Biochemist: How does a nanobody grip a surface where acidic side chains sit right beside greasy ones? That is the problem posed by this site on a DUF4219 domain-containing protein from the rust fungus Austropuccinia psidii MF-1.

The target sequence is: MNNNDQSNGLQKIIPILTDNNYLEWKLRMIIFLKQRRLYQYCLKQCVPGDGETQTPAVEAKVVDANVEACGIITNFLDSRMFSALITSEEITQNSFLLWNKVNERFASSLFNSKA

The starting nanobody is: QVQLQESGGGLVQAGGSLRLSCAASGSISNIVAMGWYRQAPGKEREFVAGIYKAFGIRYADSVKGRFTISRDNAKNTVYLQMNSLKPEDTAVYYCAVRQLGYDDPPGYFYSTYAYWGQGTQVTVSS

Predicted structure:
């Protein structure tokens, strides 16, 4: 189909993450990641070899999803935020780790509980 | 543009051991994973073990406790120590390397490529 007039374009929905818009950024990022079936990789460490079919295609899916989710998340960080959050190569390849690092930066007001 | 050279396969009796080696060369920057797959006659290629920059060492359930993957970063070489071999381990074993798809602009890593070795036959006689 040649019609690409979707009203849900990436730049129209997700703002660049700042100190003042975390909750809006997070909600819109979750919605977008869910639409791409990537959000599950942010919620739990999904690793090759866990619990099922072990073909190269299944392994590639896990690896590629982590890389893609990280690429998406980082596209909505400005240079200052990128530098603060992306402290190793591992973080750009592990969406669970990156997502937790973003949330931890902005969730320090959560009770500091042992939750 | 990654070249992989496998060695160490052969014929061994059940209960025996073999050690496979795979040396990577060429354009080896941005390697995110190195590992081993195997393919028995009439079956699909299956994951055996891998070392992932982001996930550490992973094993298929069928080989846990018997196989050990390791690497020598100085030589860009990955090894598979296979102990307590069974006839069902008989297969062609392939080394694979997974590399990020883009190395040009920062922040444009959207997918990975896999490069494969030629395969080495492991035959376990009963």
């Amino acid at each position: 189909m040649n019609n690409n007039d979707q009203s849900n374009g990436l730049q129209k929905i997700i703002p660049i993450l700042t100190d003042n818009n975390y909750l809006e950024w997070k909600l819109r990022m979750i919605i977008f990641l869910k639409q791409r079936r990537l959000y599950q990789y942010c919620l739990k460490q999904c690793v090759p070899g866990d619990g099922e079919t072990q073909t190269p295609a299944v392994e590639a899916k896990v690896v590629d999803a982590n890389v893609e989710a990280c690429g998406i998340i980082t596209n909505f960080l400005d240079s200052r935020m990128f530098s603060a959050l992306i402290t190793s190569e591992e973080i750009t390849q592990n969406s669970f780790l990156l997502w937790n690092k973003v949330n931890e930066r902005f969730a320090s007001s959560l009770f500091n509980s042992k939750a | 543009q990654v070249q992989l050279q496998e060695s160490g396969g052969g014929l061994v009796q059940a209960g025996g051991s073999l050690r496979l080696s795979c040396a990577a060369s060429g354009s080896i920057s941005n390697i995110v994973a190195m590992g081993w797959y195997r393919q028995a006659p009439g079956k699909e290629r299956e994951f055996v073990a891998g070392i992932y920059k982001a996930f550490g060492i992973r094993y298929a359930d069928s080989v846990k406790g018997r196989f050990t993957i390791s690497r020598d970063n100085a030589k860009n070489t990955v090894y598979l120590q296979m102990n307590s071999l069974k006839p069902e381990d008989t297969a062609v074993y392939y080394c694979a390397v997974r590399q990020l798809g883009y190395d040009d602009p920062p922040g444009y890593f959207y997918s990975t490529y896999a490069y494969w070795g030629q395969g080495t036959q492991v035959t376990v006689s009963s």

Structural biologist: It has to cover valines and prolines while offering polar partners to the carboxylates among them. Every structure and effect we discuss comes from a computer prediction of the complex, with nothing measured. Numbering runs sequentially along each chain, without an antibody scheme. Mutations are always in the binder, and each round is compared with the reference, the best design so far.

Biochemist: What does Ala54His/Phe55Val/Arg98Lys do, across CDR2 and CDR3?

Structural biologist: Predicted binding is sharply reduced, and the variant has no reliable placement. In the reference, Ala54 hydrogen-bonds through its backbone to target Asn94, Phe55 lies against target Val47, Pro48 and their neighbours, and Arg98 forms a salt bridge with target Glu59. Any of these mutations could be responsible.

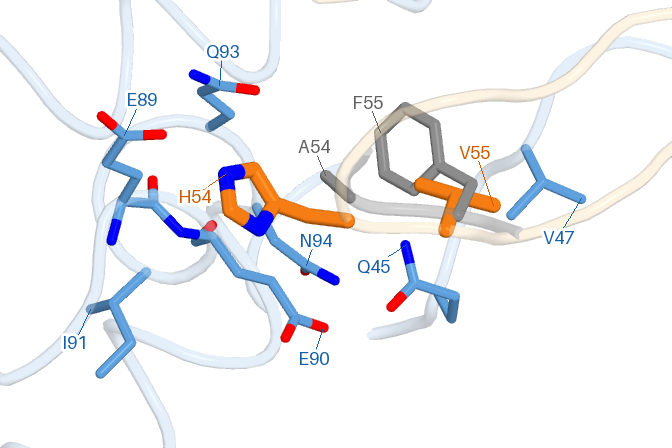
Phe55Val and Ala54His, laid onto the earlier pose near target Val47, Gln93 and Asn94, with old side chains gray, new ones orange and target residues blue. In every panel, a dashed line is a polar contact in that particular model; the discussion ignores those that don't recur across predictions.

Biochemist: And Val32Trp, in CDR1?

Structural biologist: It is expected to be a weaker binder. Tryptophan touches target Gln93 just as valine does, but binder Tyr52 loses contact with target Val63. The bulky ring may disturb the neighbouring CDR2.

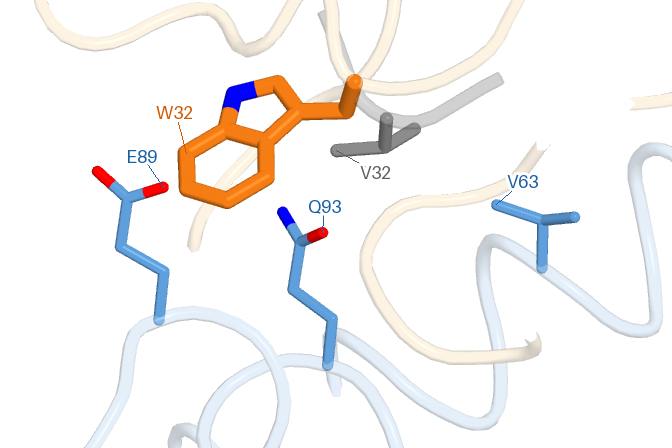
Val32Trp with target Val63, Glu89 and Gln93.

Biochemist: What about Tyr52Lys, in CDR2?

Structural biologist: The modelled interface deteriorates badly, leaving no trustworthy pose. Tyr52 rests against target Pro48 and Val63 while hydrogen-bonding to Glu59. Lysine could in principle pair with that glutamate, but it probably cannot replace the ring's broad, flat packing surface.

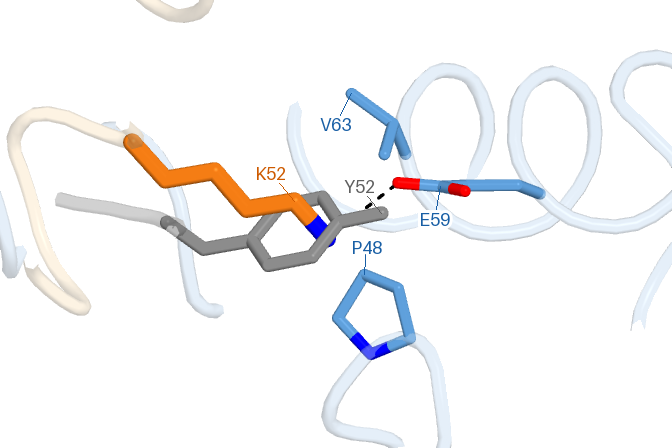
Tyr52Lys with target Pro48, Glu59 and Val63.

Biochemist: How does Tyr52Phe/Phe55Met/Phe109Leu fare?

Structural biologist: It is predicted to bind far worse, again with an uncertain pose. Phenylalanine lacks the hydroxyl that Tyr52 offers target Glu59, and methionine removes the ring beside target Pro48. Phe109, in CDR3, has no consistent contact in the reference. The CDR2 changes are plausible suspects, but this round cannot separate them from Phe109Leu.

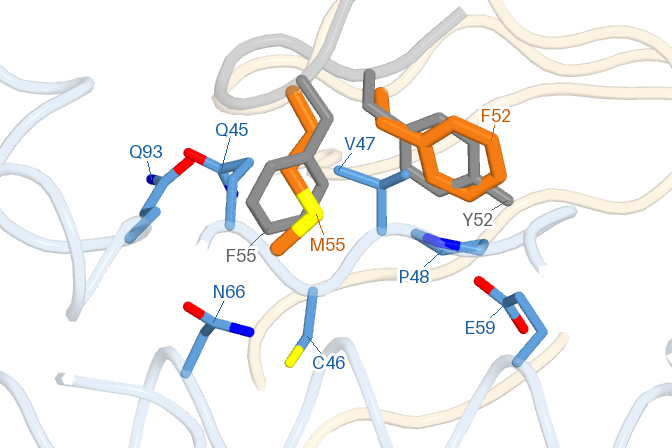
Phe55Met and Tyr52Phe near target Val47, Pro48, Glu59 and Asn66.

Biochemist: Take Pro106Ile, in CDR3.

Structural biologist: Predicted binding is essentially unchanged. The proline has no stable partner, whereas isoleucine reaches target Asn3, and binder Phe109 picks up target Arg36. These peripheral contacts apparently add little, so the starting design remains the reference.

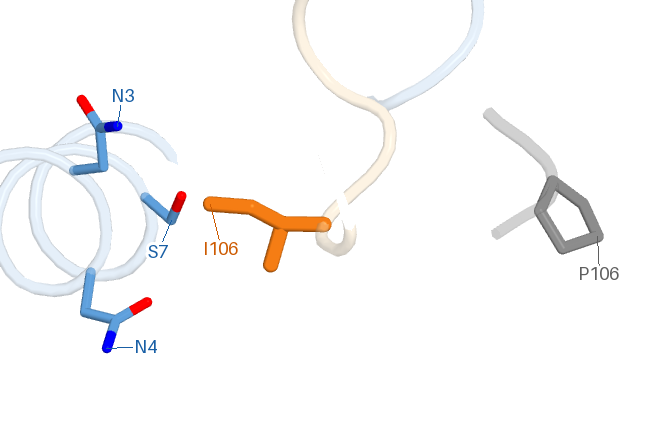
Pro106Ile near target Asn3, Asn4 and Ser7, with the old binder laid onto the new pose.

Biochemist: Back in CDR1, what of Val32Asn?

Structural biologist: The modelled interface holds about level. Packing against target Gln93 gives way to a hydrogen bond with it, seemingly an even trade. Given the tryptophan result, size may matter more here than polarity. Valine stays.

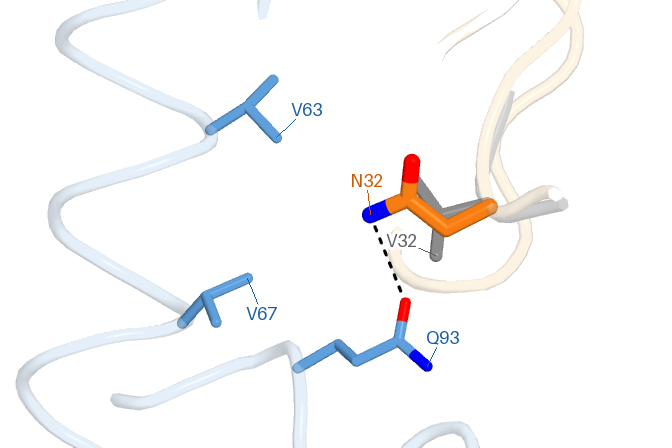
Val32Asn with target Val63, Val67 and Gln93.

Biochemist: What happens with Lys53Thr, in CDR2?

Structural biologist: This is expected to be a stronger binder, and it becomes the reference. Lysine's salt bridge to target Glu89 goes, but threonine lies against both Glu89 and Gln93, and binder Tyr37 adds packing on target Glu59. An exposed salt bridge can be worth little once water competes and a long side chain must hold still, so a compact residue may serve better.

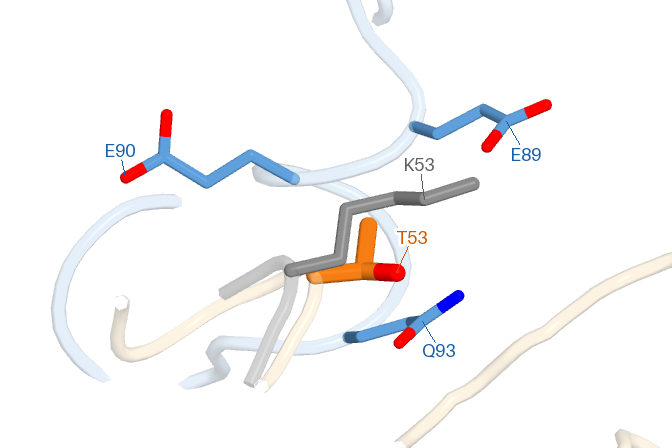
Lys53Thr with target Glu89, Glu90 and Gln93.

Biochemist: With Thr53 in place, what does Phe55Trp do?

Structural biologist: It is predicted to bind about as well, and is not kept. Tryptophan retains target Val47, Pro48 and Asn66 and reaches Val63, but gives up Gln45 and Asn94. In CDR3, binder Gly107 gains a backbone hydrogen bond to target Asn75, while binder Tyr110 leaves target Val67. Gains and losses seem to cancel.

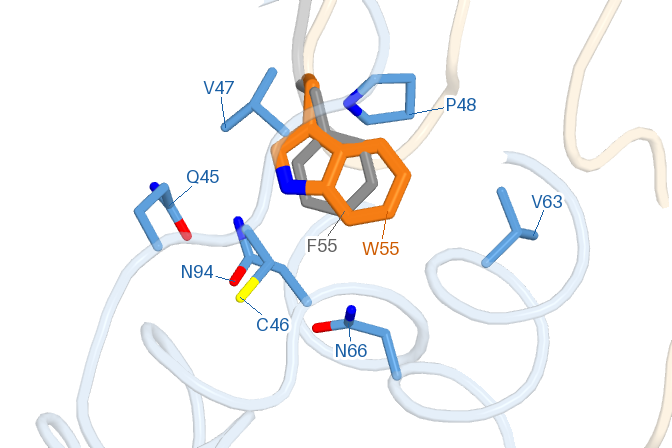
Phe55Trp near target Val47, Pro48, Val63 and Asn66.

Biochemist: And Arg58Trp, further along CDR2?

Structural biologist: Predicted binding is reduced. Both residues touch target Val47, but only arginine forms the salt bridge with Asp50. Binder Phe109 also loses target Ile72. A neutral ring seems a poor exchange beside an acidic loop.

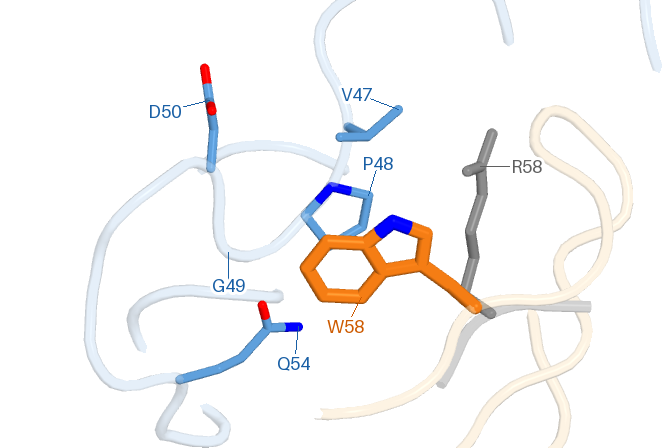
Arg58Trp near target Val47, Pro48 and Asp50.

Biochemist: What comes of Thr53Leu/Phe109Tyr/Thr112Pro?

Structural biologist: That variant is expected to be a much weaker binder. Leucine keeps target Glu89 and Gln93 and adds Glu90. Phe109, which in this reference sits against target Phe32 and Ile72, becomes a tyrosine that only grazes Gly71. Thr112, in CDR3, hydrogen-bonds to target Asp64 through both backbone and side chain; proline has neither an amide hydrogen nor a hydroxyl, and merely rests against Asp64 and Val67. Losing those bonds is a likely cost, though no mutation is isolated.

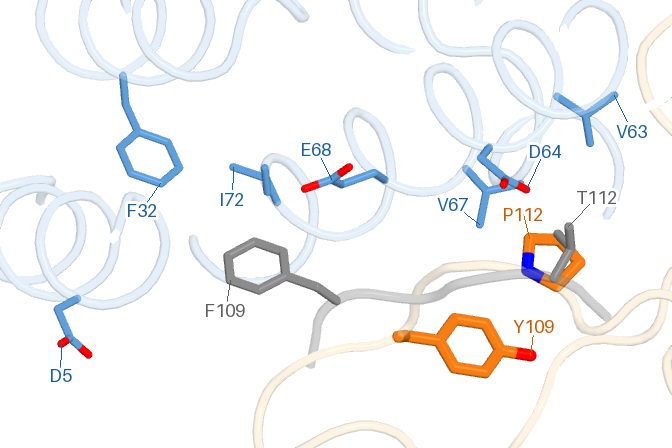
Phe109Tyr and Thr112Pro near target Phe32, Asp64, Val67 and Ile72.

Biochemist: How about Gly101Ile, in CDR3?

Structural biologist: There is no appreciable change in predicted binding. Neither residue settles against the target, so the added hydrophobic surface appears to go unused. The reference keeps glycine.

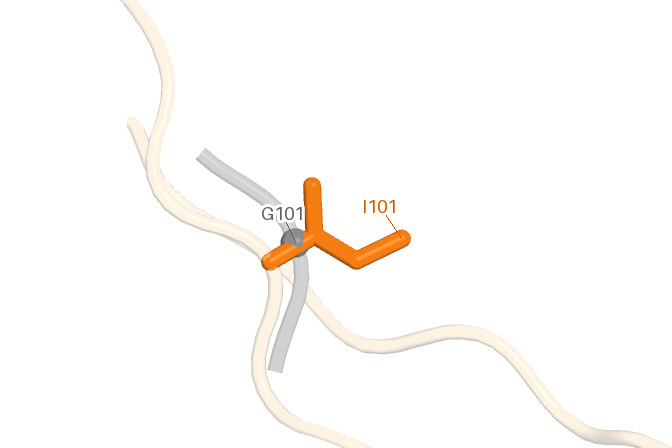
Gly101Ile, with no target residue close enough to be drawn.

Biochemist: What does Arg58Tyr give?

Structural biologist: The modelled interface deteriorates. Like tryptophan, tyrosine keeps target Val47 and forfeits the salt bridge to Asp50. The binder's framework residues Glu44 and Glu46 also lose touch with target Thr55 and Thr53, respectively. Both aromatic replacements suggest that arginine's charge or flexibility is useful here.

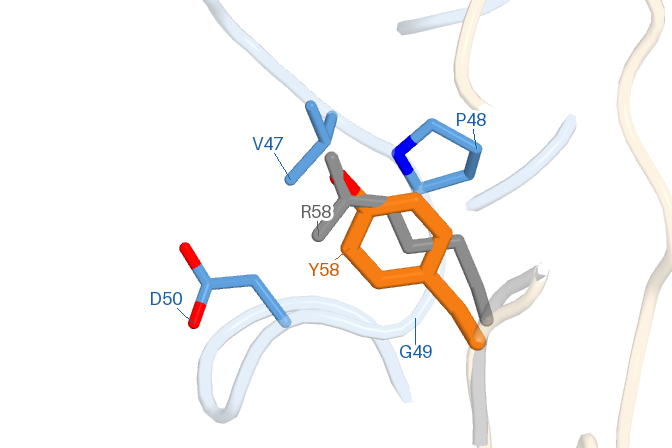
Arg58Tyr near target Val47, Pro48 and Asp50.

Biochemist: And Gly101Ile/Pro105Ser/Thr112Ser, all in CDR3?

Structural biologist: Predicted binding is improved, and all of them enter the reference. Ser112 preserves threonine's hydrogen bonds to target Asp64, while Ile101 and Ser105 find no lasting partner. The differences lie elsewhere: binder Tyr37 and Tyr52 gain hydrogen bonds to target Gln54, and Tyr37 shifts its packing from target Glu59 to Thr55. Binder Glu44 and Arg45 lose target Thr55 and Pro56, respectively. The nanobody may be seated a little differently, but the contacts do not show why. Gly101Ile alone is neutral in the predictions, and we cannot assign credit within the combination.

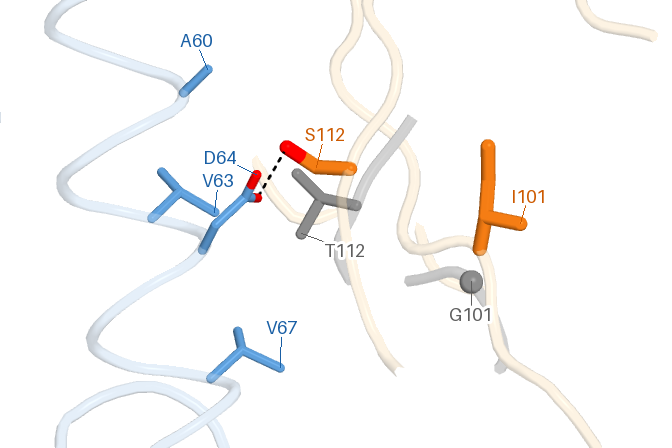
Thr112Ser and Gly101Ile with target Ala60, Val63, Asp64 and Val67.

Biochemist: From there, what does Ser112Trp do?

Structural biologist: It is predicted to bind much worse, with no dependable pose. Serine sits close enough to target Asp64 to bond through both its backbone and its hydroxyl. Tryptophan removes the hydroxyl and is probably too large to let the backbone approach that helix.

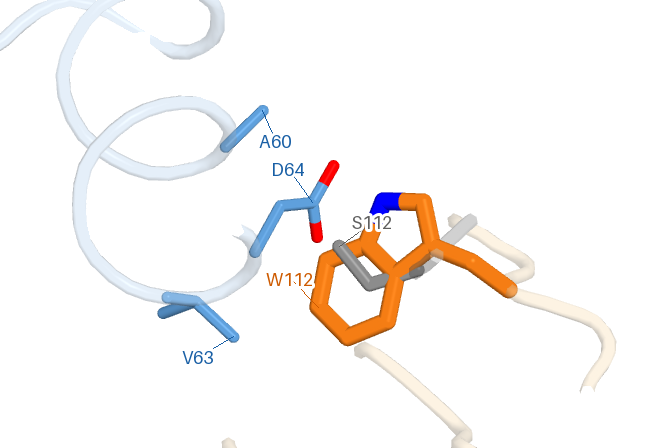
Ser112Trp laid onto the earlier pose, near target Ala60, Val63 and Asp64.

Biochemist: What about Phe55Leu?

Structural biologist: Expect a weaker binder. Phenylalanine now covers target Val47, Pro48, Val62 and Asn66. Leucine loses both valines, although it touches Asn94 and makes a backbone hydrogen bond to Gln45. Binder Thr53 slides from target Glu89 and Gln93 to Glu90, and binder Tyr37 loses its bond to target Gln54. The smaller side chain seems to fill this hydrophobic patch less well, letting CDR2 shift.

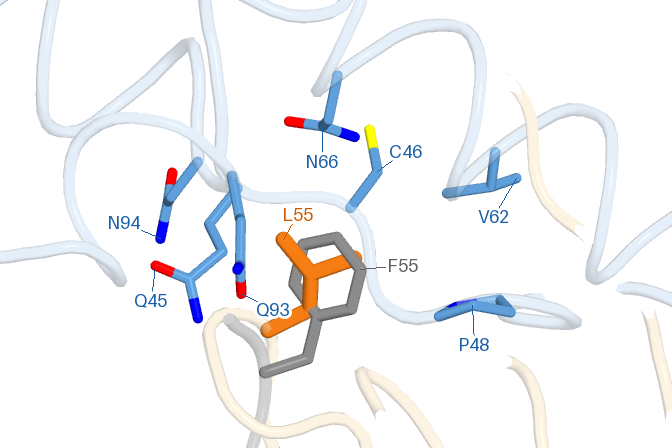
Phe55Leu near target Gln45, Pro48, Val62 and Asn66.

Biochemist: And Phe55Trp on the present reference?

Structural biologist: The modelled interface improves, and the mutation is kept. Tryptophan holds all of phenylalanine's partners and adds target Val63, spanning loop and helix. In the earlier round it trades some contacts for others; here it gives up none. The CDR3 mutations separate the two backgrounds, so they may position the binder to make use of the larger ring.

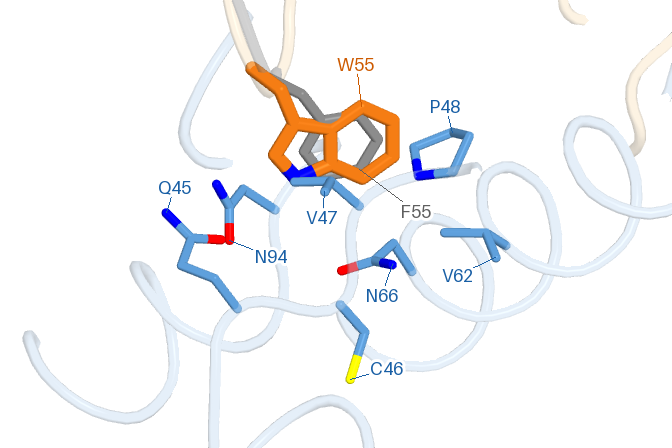
Phe55Trp near target Val47, Pro48, Val62 and Asn66.

Biochemist: Which design comes out best overall?

Structural biologist: The one carrying Lys53Thr/Phe55Trp/Gly101Ile/Pro105Ser/Thr112Ser. It is predicted to bind far better than the start, with a confidently modelled interface.

Its sequence is: QVQLQESGGGLVQAGGSLRLSCAASGSISNIVAMGWYRQAPGKEREFVAGIYTAWGIRYADSVKGRFTISRDNAKNTVYLQMNSLKPEDTAVYYCAVRQLIYDDSPGYFYSSYAYWGQGTQVTVSS

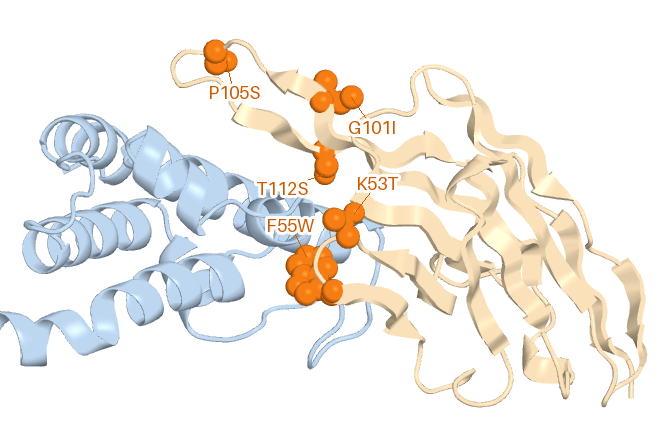
The whole final complex, with the target pale blue, the binder pale orange and side chains that differ from the start as orange spheres.

Biochemist: So what does this target want from a binder?

Structural biologist: The predictions favor a large aromatic at binder position 55, covering target Val47, Pro48, Val62 and Val63, though tryptophan's edge over phenylalanine depends on the background. They favor tyrosine at 52, combining packing with hydrogen bonds to target Gln54 and Glu59, and a small hydroxyl residue at 112, facing target Asp64. Compact threonine suits position 53, and a modest side chain suits 32. Arginine is preferred to aromatics at 58, even though its salt bridge to target Asp50 is absent from the final model.

Binder Arg98, paired with target Glu59, and the framework's Tyr37, Phe47 and Trp116, along target Gln54 to Pro56, also support the modelled interface, although none is tested alone. The predictions argue against bulk at 32 or 112, lysine at 52 and leucine at 55, and show little return from simply adding hydrophobic side chains at 101 or 106.